# Reading a nanobody interface, mutation by mutation

We start with a nanobody that lies against its target using all three CDR loops and part of its framework. The target is an ABC transporter permease from Gelidibacter, possibly just one domain of it.

The target sequence: MKALEIPITDLDSIKKLIPHREPMIMVDSLLEFNDGEALVGFTILKDNIFLNNDEFSETGLIEHMAQAAALYIGFKNHTKEQSAKEGFIASIKKLNIQMLPKVDQVITTEVSIIHEIMHMSTVKLSTFSNGIEIANAQMNTVLKEDE

Our starting design: QVQLQESGGGLVQPGGSLRLSCAASGFTVEDYIMYWVRQAPEKGLEWVSTIIGDGDYKYYKDSVKGRFTVSRDNAKNTLYLQMNSLKPEDAAQYYCAKSAFFVGEKYDDYDGLAYRGQGTQVTVSS

This is the structural model for those sequences.
């Protein structure tokens, strides 16, 4: 299996790492990856399903953050040549949205694994626009067991 | 197994009301980001509403804000969309959908929603 090279900026390669597709895909790049950390990018285009009057909605940001976490896990599985496992976002905690970005802006989200116990991970997400944090959240992810 | 079943659609006059239900099995709705989306004939999917976790976070597309209310009943594992002041442009097939998951096989056949039901039709006619 051929490893993908960071940064990954083509959407077709991103789609190999996560199941999300148009119109629901809210990530377009994996800019940095380290053990327990990732930096994920997204350009907000005019046809985005989550726009409200050229503003990317709270729902869009939350989905983007969830997909950033998914992208981290997808790439981690890919580099280990492991089959991806089905998972889900079990809870969202400490959600803080300070500003909503607008169409044509680029956002980046820093993914940090806080705790990893069995099939659960606690993930911290911090989203930036123009170097300024505009949102942050903590999410618990759960991977289904193979039986 | 994960299943979603929408109901409560029907024919209503402009200005009328409907309440849609989404009965879920195989998972607990309060654990996920849940969506209402709709699709009018020959149009793409349109996001309508979102409810997250314990219901502290509810969001709406601007065109339905103030008229639609999303809610859930955890005891029944059921999601609701109360639609008031219905307009002809609200006519569509309505779906509830469960947030994305991390499984990475054969993504080419995936339409971007993790799971959704068969939908329920809302028709608004004068």
């Amino acid at each position: 299996m051929k490893a993908l090279e960071i940064p990954i900026t083509d959407l077709d390669s991103i789609k190999k790492l996560i199941p999300h597709r148009e119109p629901m895909i809210m990530v377009d790049s994996l800019l940095e990856f380290n053990d327990g950390e990732a930096l994920v990018g997204f350009t907000i285009l005019k046809d985005n399903i989550f726009l409200n009057n050229d503003e990317f909605s709270e729902t869009g940001l939350i989905e983007h953050m969830a997909q950033a976490a998914a992208l981290y896990i997808g790439f981690k599985n890919h580099t280990k040549e492991q089959s991806a496992k089905e998972g889900f976002i079990a809870s969202i905690k400490k959600l803080n949205i300070q500003m909503l970005p607008k169409v044509d802006q680029v956002i980046t989200t820093e993914v940090s694994i806080i705790h990893e116990i069995m099939h659960m991970s606690t993930v911290k997400l911090s989203t930036f626009s123009n170097g300024i944090e505009i949102a942050n959240a903590q999410m618990n992810t759960v991977l289904k067991e193979d039986e | 197994q994960v299943q979603l079943q929408e109901s409560g659609g029907g024919l209503v006059q402009p200005g009328g009301s409907l309440r849609l239900s989404c009965a879920a099995s195989g998972f607990t709705v309060e654990d996920y980001i849940m969506y209402w989306v709709r699709q009018a004939p020959e149009k793409g999917l349109e996001w309508v509403s979102t409810i997250i976790g314990d219901g502290d976070y509810k969001y709406y597309k601007d065109s339905v804000k103030g008229r639609f209310t999303v809610s859930r009943d955890n005891a029944k594992n059921t999601l609701y969309l109360q639609m008031n002041s219905l307009k002809p442009e609200d006519a569509a097939q309505y779906y509830c959908a469960k947030s994305a998951f991390f499984v990475g096989e054969k993504y080419d056949d995936y339409d971007g929603l993790a799971y959704r039901g068969q939908g329920t039709q809302v028709t608004v006619s004068s």

Numbering runs sequentially along each chain, without an antibody scheme. The nanobody's Tyr35, Trp47 and Thr50 gather around target Thr59, CDR2 reaches toward target Ile92, and CDR3 lies near target Pro19 and Lys85. Nothing here is measured; every structure and effect is predicted. We build each design on the best so far, which we call the working design.

## Aspartate in place of Ser99, glycine in place of Phe102

Both mutations are in CDR3. Ser99 has no lasting target contact, and Phe102 only grazes target Pro19, Ala70 and nearby residues.

Versus the start, this design is predicted to be the stronger binder, so we keep both mutations. Asp99 sits near target Glu63, a like charge, while the binder's Val103 gains contact with target Leu143. Removing the ring may let the loop settle, though this comparison cannot separate the mutations.

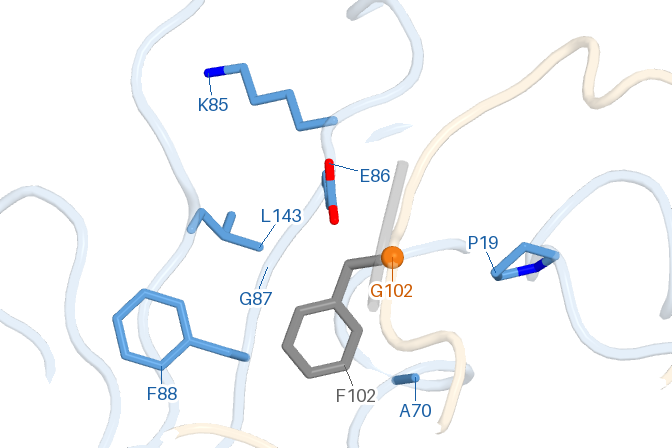
Glycine in place of Phe102 near target Pro19, Ala70 and Lys85, with the old side chain gray, the new residue orange and the target blue. In every panel, a dashed line is a polar contact in that particular model; the description keeps to bonds found in a majority of the models.

## Phenylalanine in place of Gly104, leucine in place of Glu105

Further along CDR3, Gly104 shares a backbone hydrogen bond with target Leu17, and Glu105 touches target Met1.

With these mutations, the nanobody is expected to bind more loosely, and we drop them. Phe104 rests against target Ala84 and Lys85, and Leu105 just brushes that alanine. The backbone bond is gone, which may outweigh the added packing.

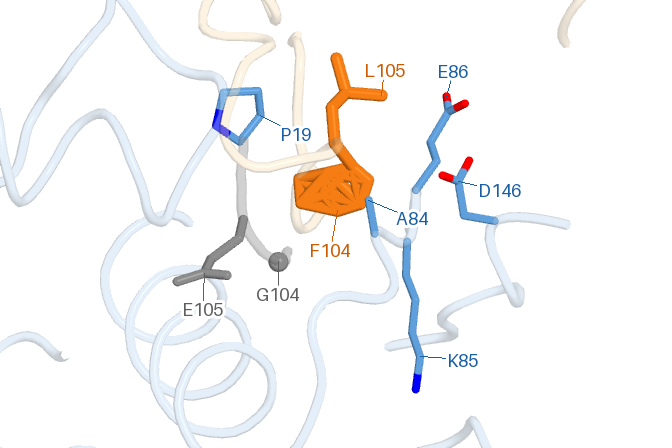
Phenylalanine in place of Gly104 and leucine in place of Glu105 near target Ala84 and Lys85, with the old binder overlaid on the new pose.

## Lysine in place of Tyr59, tyrosine in place of Leu113

Tyr59 in CDR2 lies against target Glu58 and Ile62; Leu113 in CDR3 meets target Met24.

Predicted binding after these mutations is far weaker, so neither stays. Lys59 forms a salt bridge with target Glu58, but the packing on Ile62 goes, and Tyr113 finds no stable partner. A new charge pair apparently cannot repay the lost hydrophobic contact.

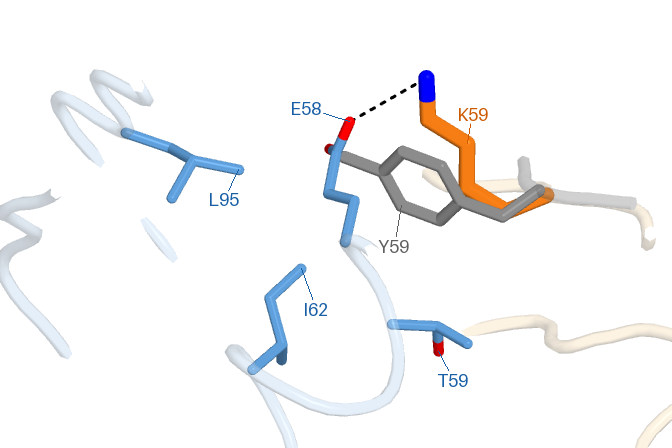
Lysine in place of Tyr59 near target Glu58 and Ile62.

## Aspartate in place of Thr50

Thr50 in CDR2 both touches and hydrogen-bonds to target Thr59.

The mutation badly hurts predicted binding, and we keep threonine. Asp50 makes the same contacts, although the binder's Trp47 loses target Ile49. That hardly explains so large a drop; the likely cost is burying a charge.

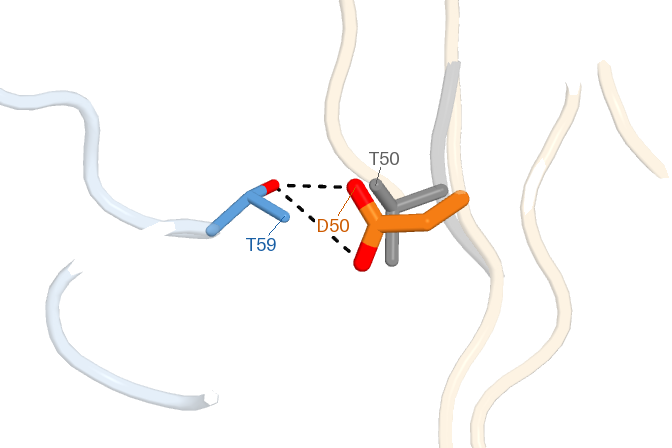
Aspartate in place of Thr50 beside target Thr59.

## Tyrosine in place of Ile33

In the working design, Ile33 of CDR1 lightly brushes target Ile62, Glu63, Ala66 and Ile89.

The tyrosine design is predicted to be much the weaker binder, so isoleucine stays. Tyr33 presses on target Ile62, while the binder's Val103 loses target Ala70, Ile73 and Gly74. The ring may be wedging the surfaces apart: light contact need not mean spare room.

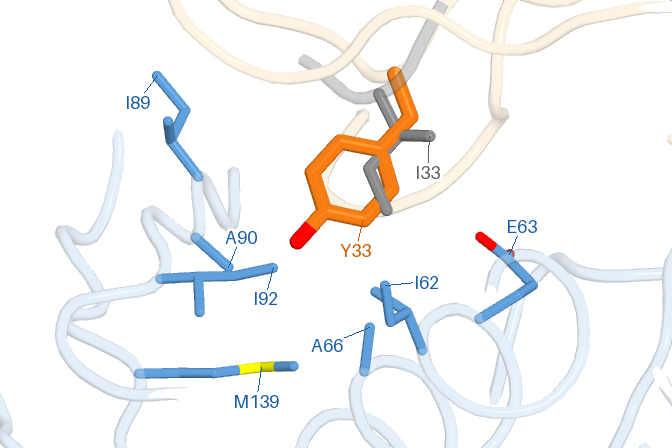
Tyrosine in place of Ile33 among target Ile62, Glu63, Ala66 and Ile89.

## Glutamate in place of Tyr107

Tyr107 in CDR3 rests against target Leu17, Ile18, Pro19 and Ala84.

With glutamate here, the nanobody is modelled to bind more tightly, and this becomes the working design. Glu107 itself holds no steady contact. However, the binder's Glu105 gains a backbone hydrogen bond with target Lys16, its Lys106 meets target Pro19, and its Tyr115 hydrogen-bonds to target Glu86. The benefit plausibly comes from the loop rearranging.

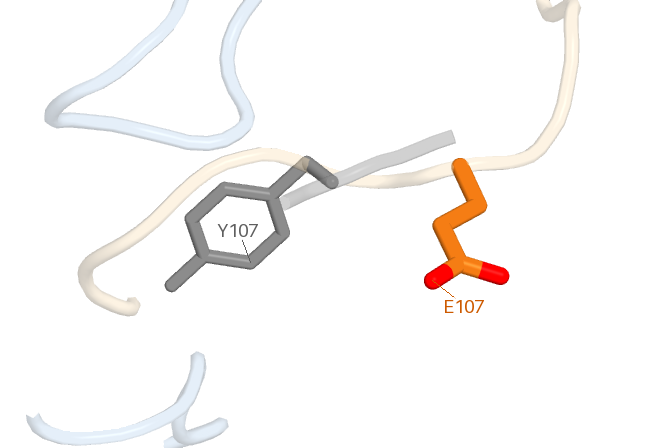
Glutamate in place of Tyr107, with the old binder overlaid on the new pose and no target residue near enough to draw.

## Glutamate in place of Lys106

Next door, Lys106 now touches target Pro19 and forms a salt bridge with target Glu86.

Computed binding after this charge reversal is weaker, so we keep lysine. Glu106 only skims target Arg21. The binder's Lys98 takes over the bridge, but its Tyr115 loses the bond to target Glu86. That acid probably favors a positive partner at this position.

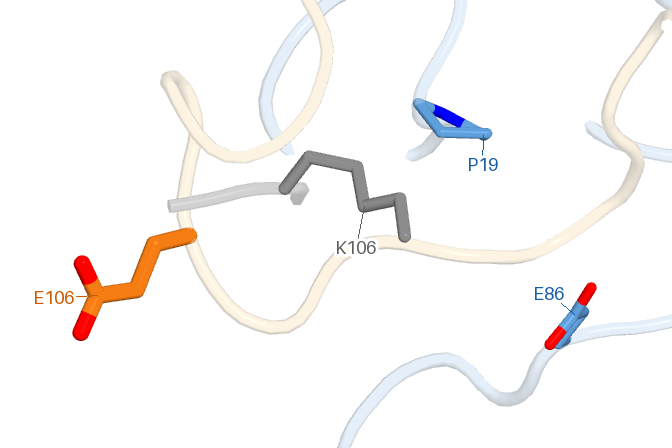
Glutamate in place of Lys106 near target Pro19 and Glu86.

## Methionine in place of Tyr57, histidine in place of Gly102

Tyr57 in CDR2 covers target Ile92 and Leu95. Gly102 in CDR3 sits lightly between the target loops carrying Pro19 and Glu86.

The pair hurts predicted binding and is set aside. Met57 keeps target Ile92 but not Leu95, and His102 pushes against target Pro19, Lys85 and Glu86. Either lost coverage or crowding could be responsible.

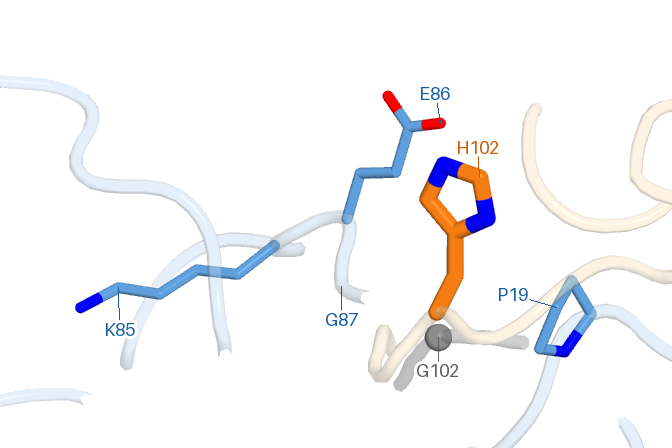
Histidine in place of Gly102 near target Pro19, Lys85 and Glu86.

## Phenylalanine in place of Gly102

Now the same glycine, with its glancing contacts, changes alone, back to the starting residue.

Versus the working design, this is predicted to be the weaker binder, so glycine stays. Phe102 contacts target Pro19 and Glu86, but the binder's Phe101 loses target Ile89 and its Val103 loses target Gly74. This suggests that glycine helps by letting its neighbors seat properly.

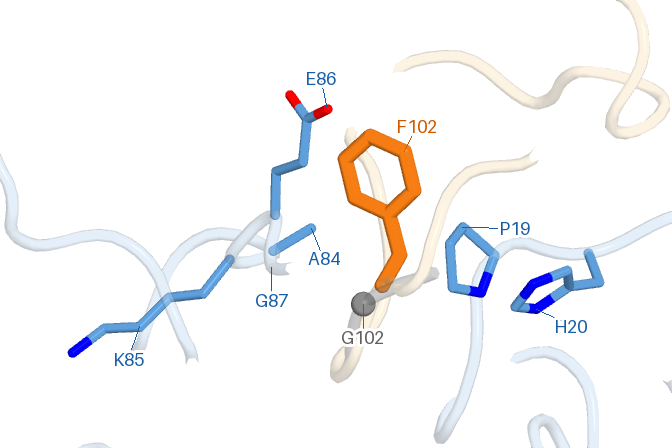
Phenylalanine in place of Gly102 near target Pro19, His20 and Glu86.

## Arginine in place of Tyr57

We return to the CDR2 tyrosine over target Ile92 and Leu95.

With arginine, the nanobody is expected to bind about as well as the working design, which stays unchanged. Arg57 hydrogen-bonds to the backbone of target Ile92 and lies against Leu95, so its long side chain seems a fair substitute.

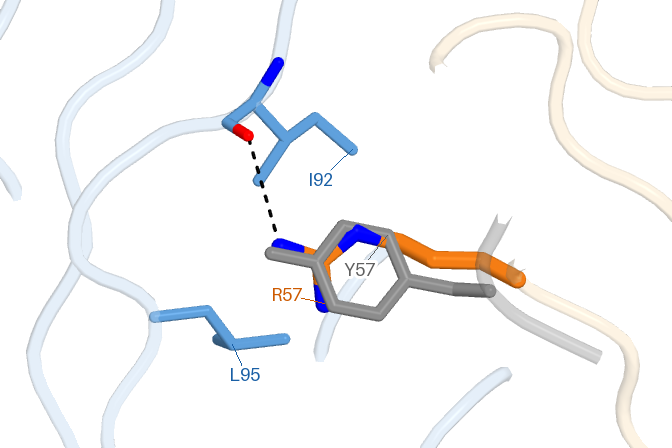
Arginine in place of Tyr57 beside target Ile92 and Leu95.

## Tyrosine in place of Thr50

Recall that Thr50 in CDR2 sits against target Thr59 and hydrogen-bonds to it.

Predicted binding after this mutation is far weaker, and threonine stays. No reliable pose emerges, so we cannot read new contacts. Together with the aspartate result, this suggests a snug site suited to something small and uncharged.

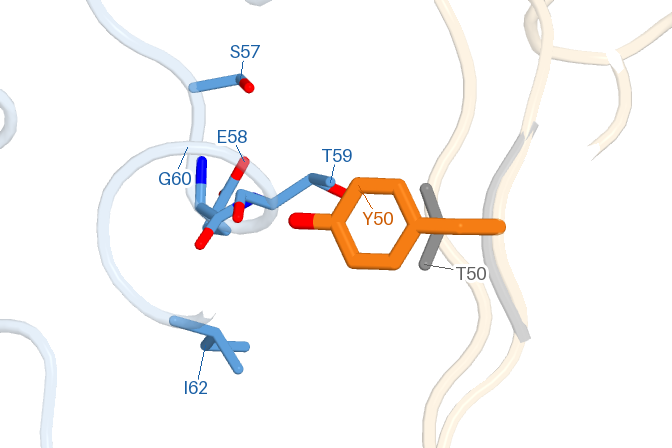
Tyrosine in place of Thr50, overlaid on the earlier pose near target Ser57, Thr59 and Ile62.

## Serine in place of Val103

Val103 in CDR3 nestles among target Ala70, Ile73, Gly74 and Leu143, with a backbone hydrogen bond to target Lys85.

The mutation is roughly neutral for predicted binding, and we retain valine. Ser103 keeps the backbone bond and target Ile73, and adds a hydrogen bond to target Asn77, which may offset the lost packing.

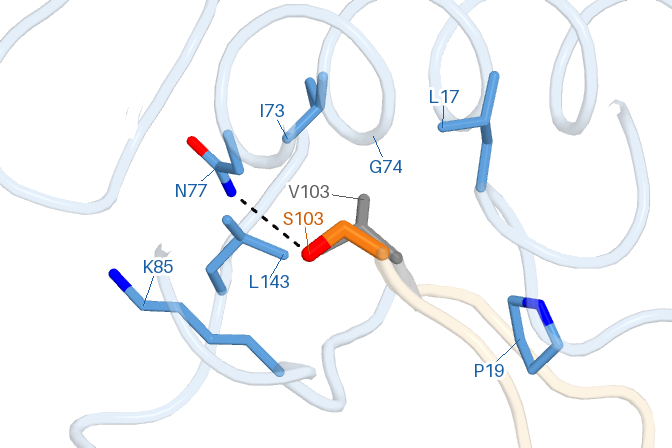
Serine in place of Val103 near target Ile73, Asn77 and Lys85.

## Asparagine in place of Asp31, leucine in place of Ile52

Asp31 in CDR1 touches target Phe88; Ile52 in CDR2 spans target Ile62 and Ile92.

This design is predicted to be about as good a binder as the working design, and we carry neither mutation forward. Both new residues keep the same partners, presumably because their sizes hardly change.

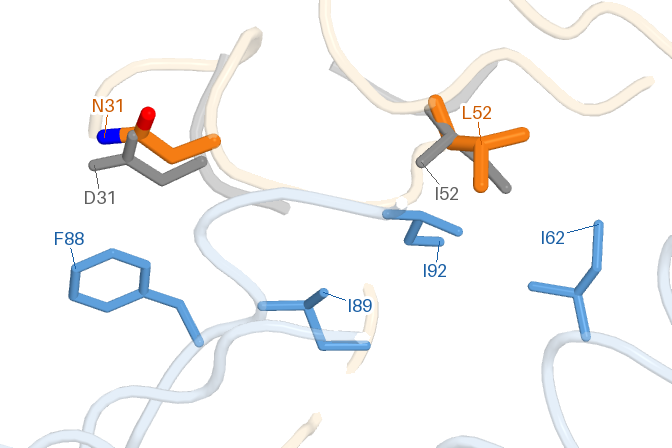
Asparagine in place of Asp31 and leucine in place of Ile52 near target Phe88, Ile62 and Ile92.

## Tryptophan in place of Ile52

Here Ile52, between target Ile62 and Ile92, changes on its own.

With tryptophan, the nanobody is computed to bind more loosely, so isoleucine stays. Trp52 reaches target Ile89, Ser91 and Ile92 but leaves Ile62, and the binder's Tyr57 loses both its partners. The bulky ring probably displaces its neighbor.

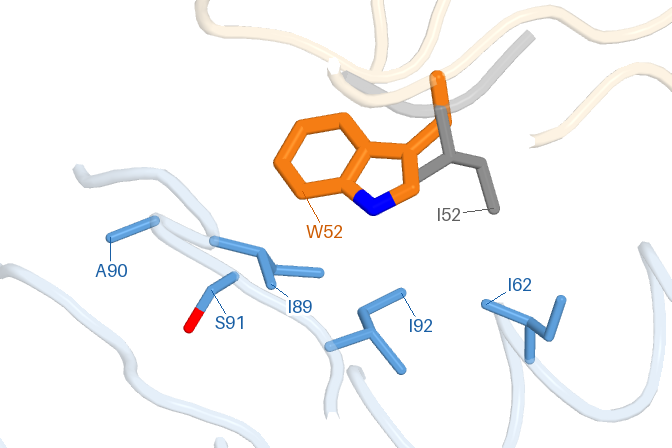
Tryptophan in place of Ile52 near target Ile62, Ile89, Ser91 and Ile92.

## Phenylalanine in place of Tyr59, glutamate in place of Gly112

Tyr59 in CDR2 leans on target Glu58 and Ile62, while Gly112 in CDR3 grazes target Arg21, Glu22 and Met24.

Modelled binding after these mutations is weaker, and we drop both. Phe59 keeps the same partners, Glu112 makes little contact, and the binder's Asp31 loses target Phe88. These contacts do not clearly explain the result.

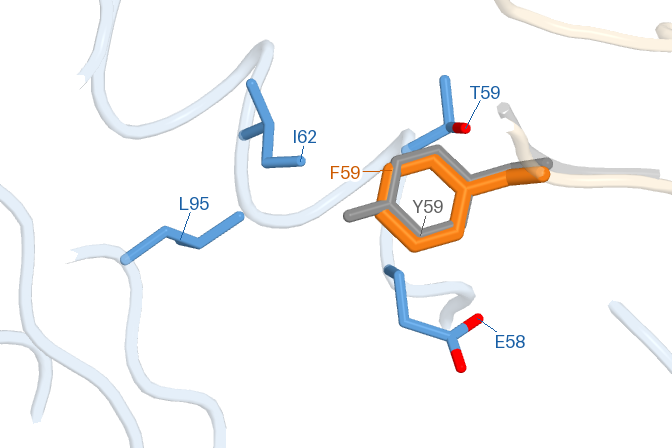
Phenylalanine in place of Tyr59 near target Glu58 and Ile62.

## Valine in place of Tyr57

Again we replace the CDR2 ring that covers target Ile92 and Leu95.

The mutation hurts predicted binding, so tyrosine stays. Val57 holds on to neither residue. Since arginine is tolerated, reach seems to matter more here than aromatic character.

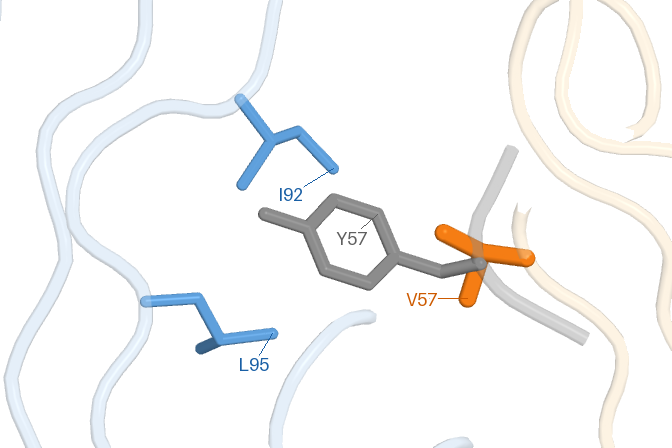
Valine in place of Tyr57, with target Ile92 and Leu95.

## Arginine in place of Ala100

Ala100 in CDR3 hydrogen-bonds through its backbone to target His20.

Versus the working design, this is predicted to be the stronger binder, and we keep it. Arg100 preserves that bond, lies along target Pro19 and forms a salt bridge with target Glu86. These gains apparently outweigh two costs at that glutamate: the binder's Tyr115 loses its hydrogen bond, and its Asp108 brings a like charge close.

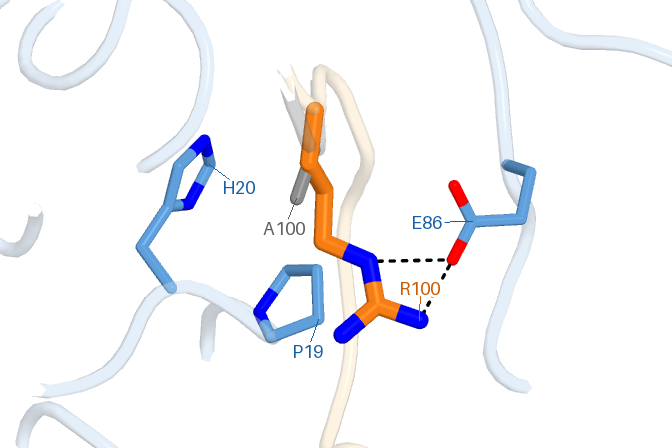
Arginine in place of Ala100 near target Pro19, His20 and Glu86.

## What this target wants

The best design of the series has aspartate in place of Ser99, arginine in place of Ala100, glycine in place of Phe102 and glutamate in place of Tyr107. It is predicted to bind far better than the start, with a confidently modelled interface.

Its sequence: QVQLQESGGGLVQPGGSLRLSCAASGFTVEDYIMYWVRQAPEKGLEWVSTIIGDGDYKYYKDSVKGRFTVSRDNAKNTLYLQMNSLKPEDAAQYYCAKDRFGVGEKEDDYDGLAYRGQGTQVTVSS

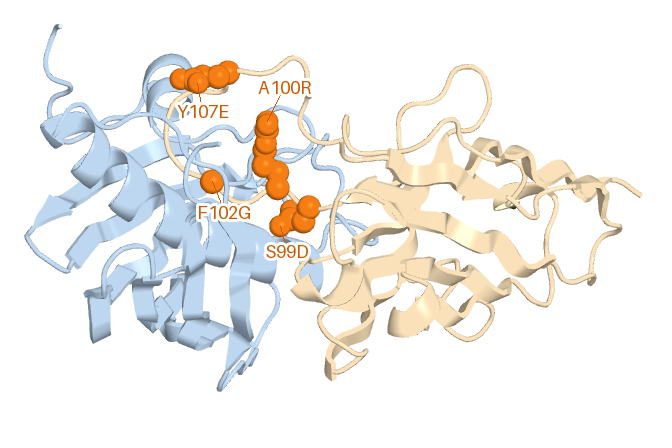
The whole final complex, with the target pale blue, the binder pale orange and side chains that differ from the start as orange spheres.

Around target Thr59, Ile62 and Ile92, the nanobody's Tyr35, Trp47 and CDR2 carry the interface. The predictions favor small, uncharged threonine at binder position 50, a medium aliphatic residue at 52, and a side chain at 57 long enough to reach target Leu95. Tyr59 looks worth keeping, though we only see it changed in pairs.

In CDR3, Phe101 and Val103 supply hydrophobic packing, and both join Gly104 and Glu105 in backbone hydrogen bonds to the target. Here the predictions favor glycine at 102, positive side chains at 100 and 106 near target Pro19 and Glu86, and glutamate over tyrosine at 107. Serine is tolerated at 103, and the separate contribution of Asp99 remains unknown.

The predictions disfavor an acid at binder position 50 or 106, a short side chain at 57, and large rings at 33, 50, 52 or 102, where added bulk tends to cost contacts elsewhere.